Mutations in a minibinder against a TetR-like protein

The target is a TetR-like C-terminal domain-containing protein from Alicyclobacillus.

Target sequence: MVSDYVPDTGDLRSDVLALLRHVSQRVQAIGMSTLHGLMAEYLDDVPVSAYLYIRQVSMETMMTILKRAAARGEVRVDHITPRMASLLMDLVRHELFFTNLELPEEAIVEIVDDIFLLLVRLRG

Starting binder sequence: MSEENERRIRELEEIIRFLDKLIDKVERFIDRLKDDIDDGEMPAEAADELLRILIYLKNFLESLKDEFEEDKEELEEEERRERARR

Predicted starting complex, target first:
Amino acid sequence: MVSDYVPDTGDLRSDVLALLRHVSQRVQAIGMSTLHGLMAEYLDDVPVSAYLYIRQVSMETMMTILKRAAARGEVRVDHITPRMASLLMDLVRHELFFTNLELPEEAIVEIVDDIFLLLVRLRG
Amino acid sequence: MSEENERRIRELEEIIRFLDKLIDKVERFIDRLKDDIDDGEMPAEAADELLRILIYLKNFLESLKDEFEEDKEELEEEERRERARR
Repeated sequence: MVSDYVPDTGDLRSDVLALLRHVSQRVQAIGMSTLHGLMAEYLDDVPVSAYLYIRQVSMETMMTILKRAAARGEVRVDHITPRMASLLMDLVRHELFFTNLELPEEAIVEIVDDIFLLLVRLRG
Repeated sequence: MSEENERRIRELEEIIRFLDKLIDKVERFIDRLKDDIDDGEMPAEAADELLRILIYLKNFLESLKDEFEEDKEELEEEERRERARR
């Protein structure tokens, strides 16, 4: 389940928007200020293994999305590197950290349209 | 045997253990809150609201743990299939 959401809408922009909106919905489930306050002490104890596992799963999800986009001609296959596959979710994780688990729609659109798609798109 | 799958299984085991500990602590807090309600130490409306929130949290954490357990089972089954094919 944690590893199971890989959008396949036929369009790169739609796929990455769907992914980030899914993340936003998941984080809203735990973002209640009351729950966060009750759990704050225990959140410091989250094992590094959780970060490592989620990072790996995120990388694999992005590789799948980008390879499908390359097959459709939306991205050049030689631009698909581990760094580029990590970029989108690295920006999302930074946003979540900075905002204490908030990922508003405005941030999603900005990250996708103004940063990620500019860097990965094929102009062919 | 894939070293990557072994590492992921170990990571999942650590995550599951952490979630088990967290669920246990939430259950203990729920139990203490129920005792406080029975003893008349809290206003009933506020206590009922907090209790509903804590039960929601427990159920969410259990669901999350189940998802990681499914991921782990899938990796373990994949390893068994690959050994059988060799």

None of these binders was made or assayed, so all structures and binding effects are predictions.

1. The starting binder, the first working design, received F68→A and D71→N in helix 2. F68 had packed against target V2, Y53 and I54, and D71 had hydrogen-bonded to target S3 and Y53. Predicted binding was far weaker, and the pair was dropped. No reliable pose emerged; losing the large ring probably mattered, though the mutations were not separated.

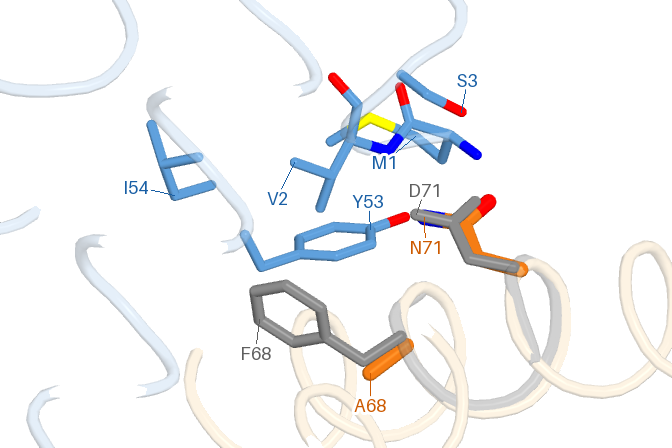
F68→A and D71→N overlaid on the earlier pose near target V2, S3, Y53 and I54, with old side chains gray, new ones orange and target residues blue. Each close-up shows one of several predicted models, with close polar atoms joined by dashes; the discussion ignores those that don't recur across predictions.

2. L54→N changed a helix 2 leucine that only grazed target L38. The calculation disfavored it, and the leucine stayed. The complex could not be placed with confidence, which so marginal a contact does not readily explain.

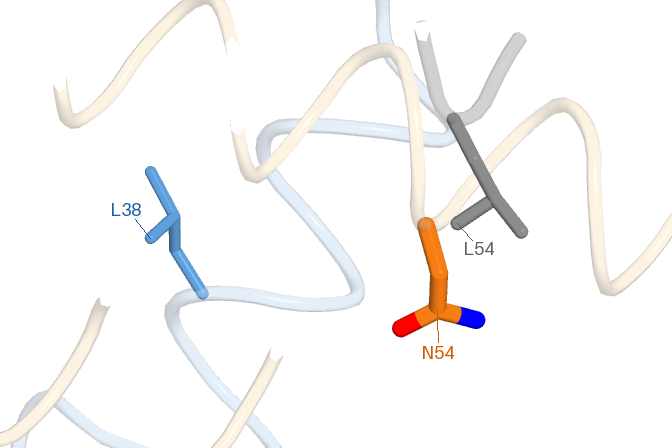
L54→N beside target L38.

3. In helix 1, E14→D shortened a side chain hydrogen-bonded to target S49, and F29→K replaced one with no steady partner. The result was a predicted gain and became the working design. D14 kept the hydrogen bond, K29 brushed target Y42, and binder I53 picked up target T34. These small shifts did not single out either mutation.

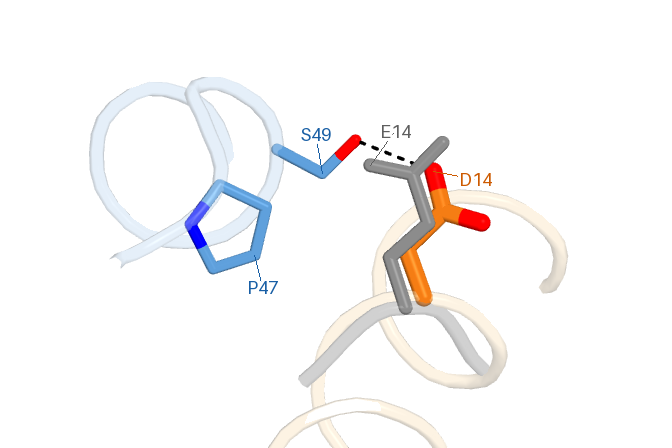
E14→D with target P47 and S49.

4. F18→M removed the helix 1 ring that lay against the target's loop at D45, V46 and P47. This design was predicted to bind much worse and was discarded. It had no dependable pose, suggesting that a flexible chain could not replace a broad, flat face on this loop.

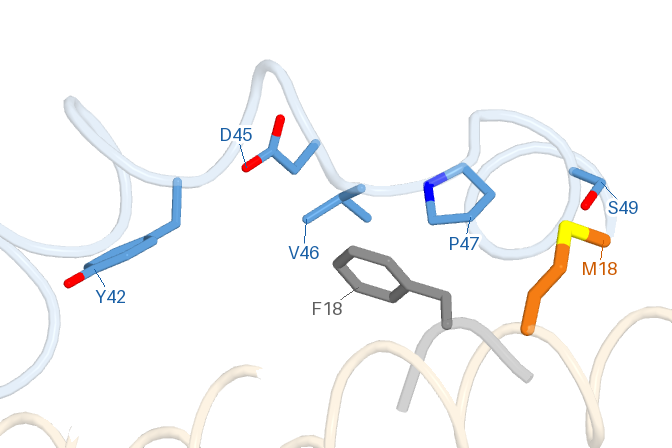
F18→M near target D45, V46 and P47.

5. Next came E11→Q, F18→Y, F68→Y and D71→E. E11 had rested on target S49, L52 and Y53, F18 on the loop, and F68 on target V2, Y53 and I54, while D71 had hydrogen-bonded to target Y53 and the V2 backbone. Conservative as they looked, together they were strongly disfavored by the calculation and were not kept. The binding mode became uncertain, leaving the cause unresolved.

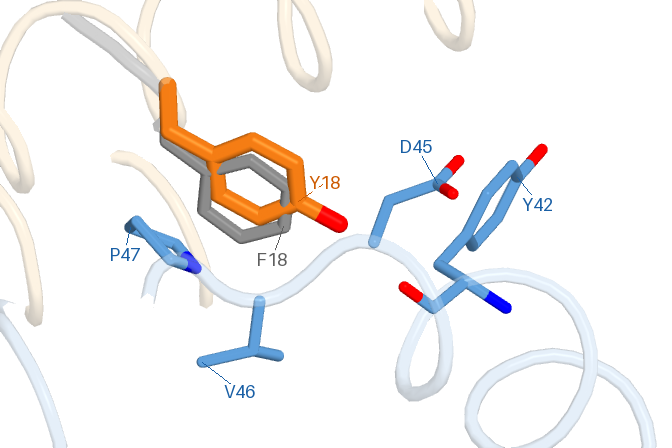
F18→Y superimposed on the earlier pose at target D45, V46 and P47.

6. E11→D, L12→P, L22→W and K25→R all fell in helix 1. E11 and L12 had packed on target Y53 and L22 on target Y42, which K25 just reached. A large predicted loss left the working design unchanged. No credible complex was obtained. Proline, which disrupts helical backbone hydrogen bonding, was one plausible culprit.

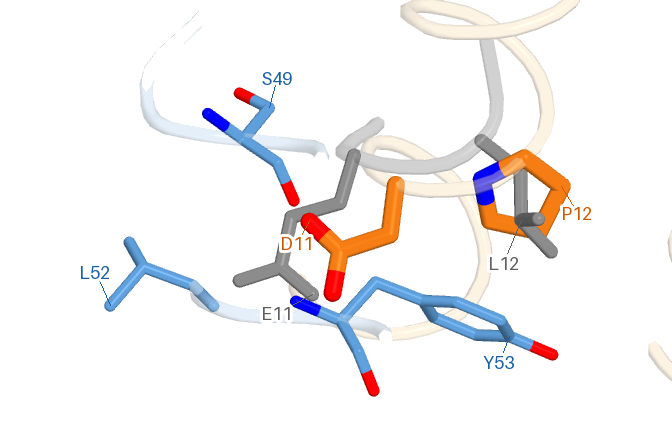
E11→D and L12→P overlaid on the earlier pose by target S49, L52 and Y53.

7. L22→T put a smaller, polar side chain where leucine had met target Y42. Predicted binding was stronger, and the mutation was carried forward. T22 still packed on Y42, binder F18 gained target L43, and binder L57 lost target M39. The smaller residue may have let helix 1 settle differently against the loop.

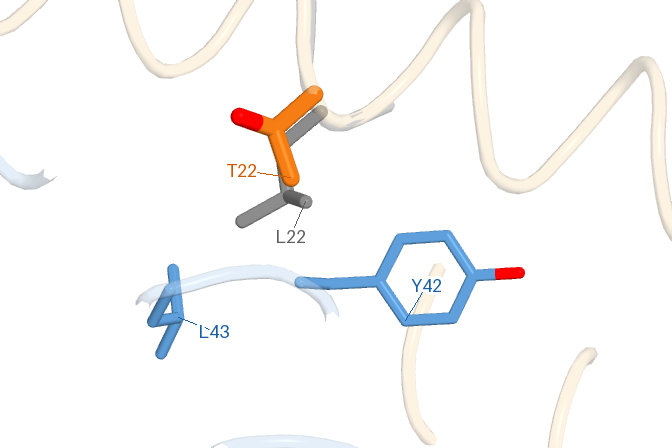
L22→T with target Y42 and L43.

8. This design combined E4→R, F18→W, L54→N and L57→I. E4 had sat near the like-charged target E60, and F18 on the loop. L54 had skimmed target L38 and Y42, and L57 had packed on target L35 and Y42. The calculation strongly favored the set, which became the working design.

R4 turned a likely repulsion into a salt bridge with E60. W18 kept the loop packing and hydrogen-bonded to target D45, including its backbone, as phenylalanine cannot. N54 hydrogen-bonded to Y42, and I57 lay against target T34, G37, L38 and Y42. Binder K21 and K25 now paired with D45, and K29 with target E41, although some helix 2 packing was lost. No mutation could take sole credit, and L54→N, disfavored alone earlier, either suited its new surroundings or was outweighed by the others.

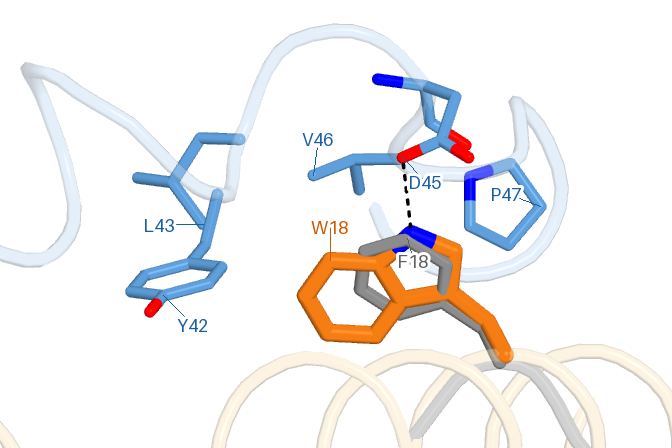
F18→W among target L43, D45, V46 and P47.

9. T22→I accompanied E67→H, E70→R and D71→R. T22 had touched target Y42, and the three helix 2 acids had lain by target M1, with E67 salt-bridged to target R26 and D71 hydrogen-bonded to target Y53. The combination was computed to be highly unfavorable and was set aside. I22 still met Y42, but H67 and R70 had no steady partners, R71 hardly reached Y53, and binder F68 lost target V2 and I54. Replacing the acids probably loosened this end of the interface.

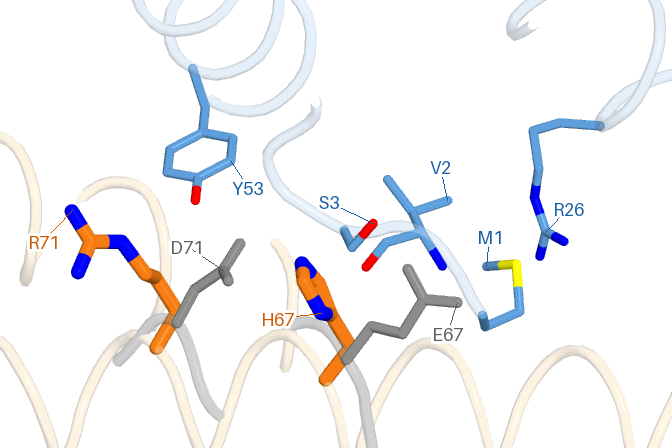
E67→H and D71→R near target M1, R26 and Y53.

10. W18→M and F68→L replaced the rings on the target loop and on target V2, Y53 and I54, respectively. Predicted binding fell sharply, so both rings were retained. No pose could be trusted. As with the earlier methionine at 18, hydrophobicity alone seemed insufficient.

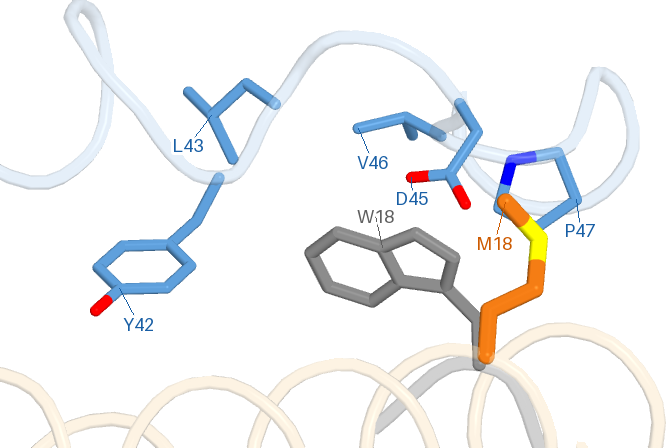
W18→M superimposed on the earlier pose at target L43, D45, V46 and P47.

11. K29→L removed the lysine paired with target E41. It was predicted to bind worse and was not adopted. L29 made only glancing contact with target Y42, and binder Y56 lost target T34. The missing salt bridge was the simplest explanation.

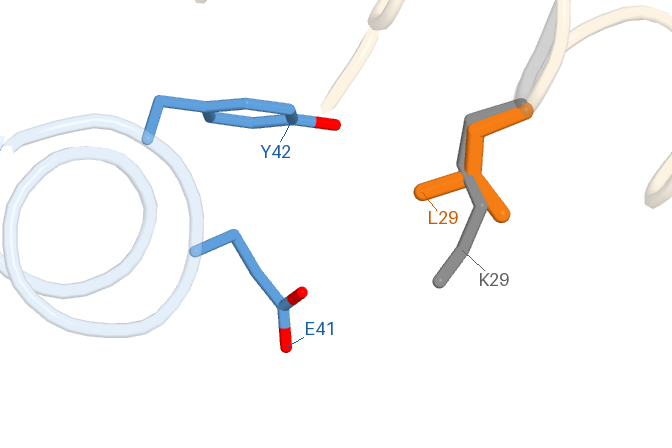
K29→L beside target E41 and Y42.

12. D14→G and E67→N changed the partners of target S49 and R26, respectively; E67 had also packed on target M1 and V2. The predicted loss was large, and neither was kept. Both the S49 hydrogen bond and the R26 salt bridge disappeared, as did the pairing of binder K21 with target D45. New contacts from binder I53 and Y56 apparently could not compensate, and glycine may also have destabilized helix 1.

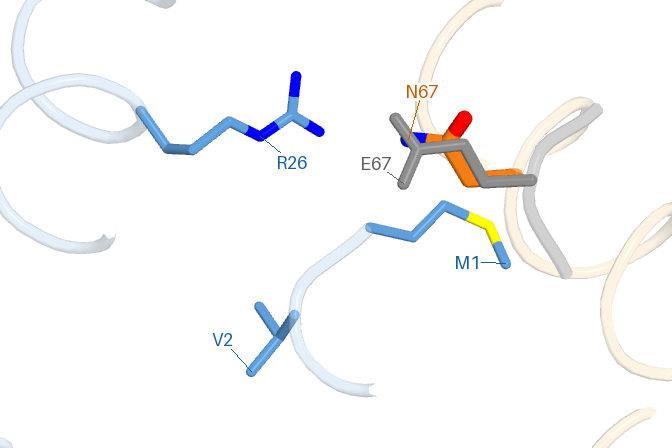
E67→N with target M1, V2 and R26.

13. K29→A and F68→T trimmed the lysine facing target E41 and the ring on target V2, Y53 and I54. The calculation heavily disfavored the pair, and the working design stood. No convincing pose remained, plausibly because a salt bridge and a packing anchor went together.

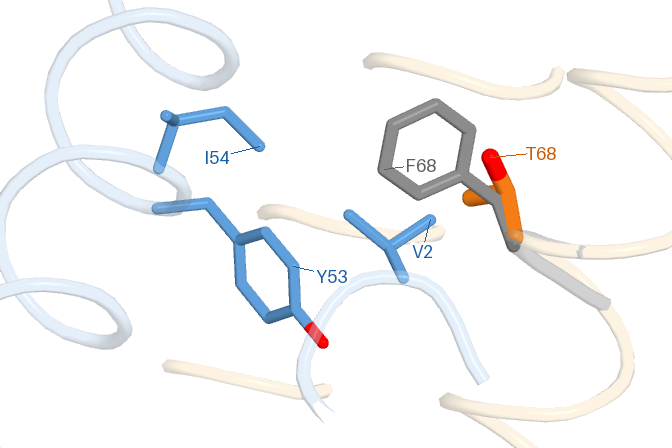
F68→T overlaid on the earlier pose near target V2, Y53 and I54.

14. R4→K, E11→R, I15→V and L61→D were tried together. R4 had paired with target E60, E11 and I15 had packed around target S49 and Y53, and L61 had rested on target L38. Predicted binding was much weaker, and all four were dropped. The model gave no reliable placement. Putting a carboxylate against hydrophobic L38 was a likely cost, though it was not tested alone.

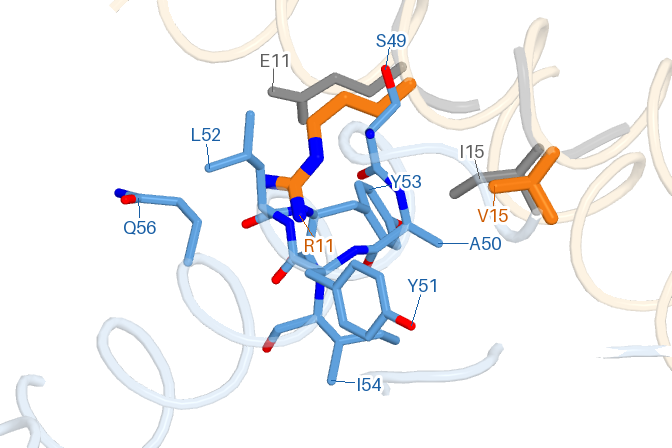
E11→R and I15→V superimposed on the earlier pose by target S49, A50 and Y53.

15. R8→M came with R17→A, D24→A and L50→K. Only R8 had held steady contacts, packing on target Y53 and forming a salt bridge with target E60. This design was computed to be favorable and took over as the working design. M8 gave up the salt bridge but packed on target Y53 and Q56, and binder E11 gained target L52. With R4 already paired to E60, nonpolar packing may have been more useful here. The other three stayed off the target but could have acted through helix stability or charge.

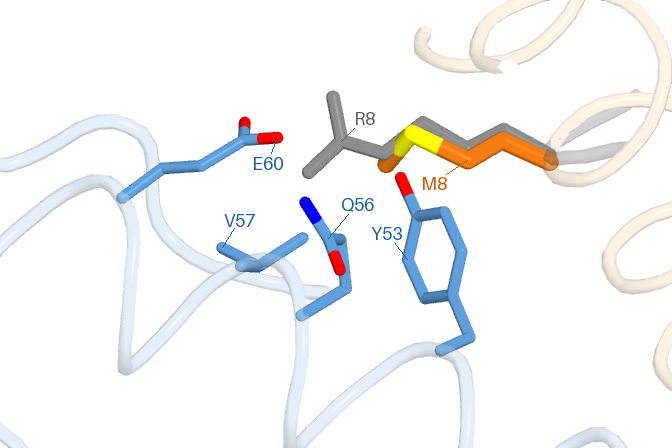
R8→M among target Y53, Q56 and E60.

16. L12→F enlarged a residue on target Y53, and K29→S shortened the partner of target E41. Predicted binding was far weaker, so both were discarded. F12 still met Y53, but binder M8 lost target Q56, and binder E11 lost target L52 and Y53, perhaps through crowding. S29 hydrogen-bonded to target Y42 in place of the salt bridge.

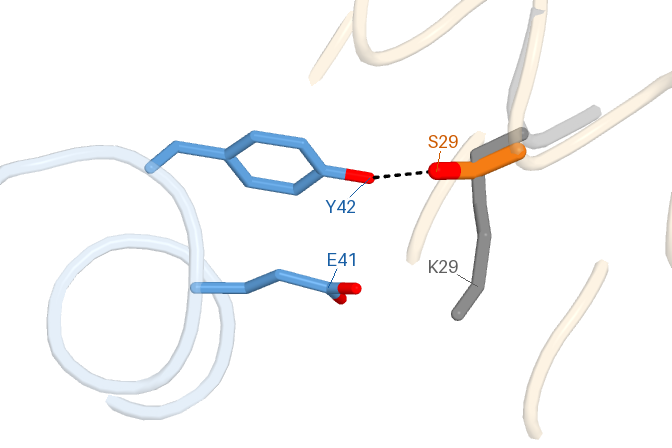
K29→S with target E41 and Y42.

17. F68→Y added a hydroxyl to the ring packed on target V2 and Y53. Predicted binding was essentially unchanged, and phenylalanine stayed. Y68 held Y53 but lost V2, suggesting that the ring mattered more than the hydroxyl and that this mutation alone was unlikely to explain the loss in design 5.

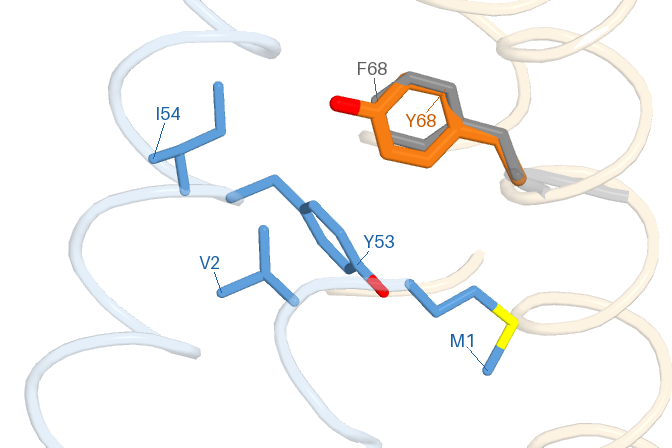
F68→Y near target V2 and Y53.

Design 15 was the best overall, with a confidently modelled interface and far stronger predicted binding than the start.

Final binder sequence: MSERNERMIRELEDIIAWLDKTIAKVERKIDRLKDDIDDGEMPAEAADEKLRINIYIKNFLESLKDEFEEDKEELEEEERRERARR

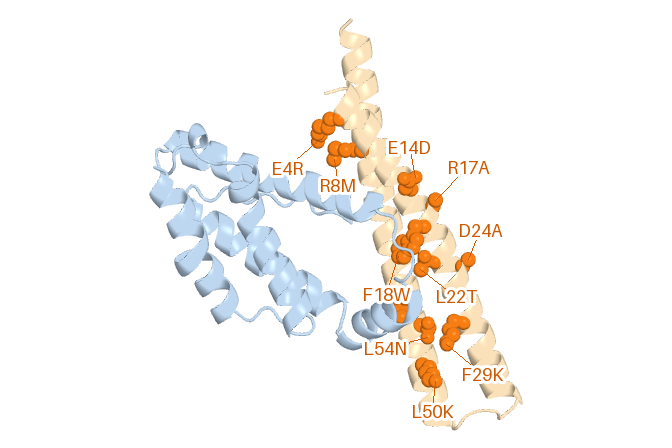
The final complex, with the target pale blue, the binder pale orange and side chains that differ from the start as orange spheres.

The predictions favored aromatic binder residues at two places: tryptophan at 18 on the target's L43–P47 loop, and phenylalanine or tyrosine at 68 on target Y53. Binder M8, E11, L12 and I15 also packed on Y53, while I57, F60 and L61 covered target L38. At target Y42, threonine was preferred to leucine at binder position 22.

Around this packing, the calculation favored complementary polar groups. Binder R4 faced target E60, K21 and K25 faced target D45, and K29 faced target E41. Binder E67 paired with target R26, and D14 and D71 hydrogen-bonded to target S49 and Y53, respectively.

The predictions argued against non-aromatic residues at 18 or 68 and against removing the charge at 29 or 67. Proline or glycine in helix 1 and an acid at 61 also looked best avoided. Of these warnings, only those at 18 and 29 were backed by single mutations.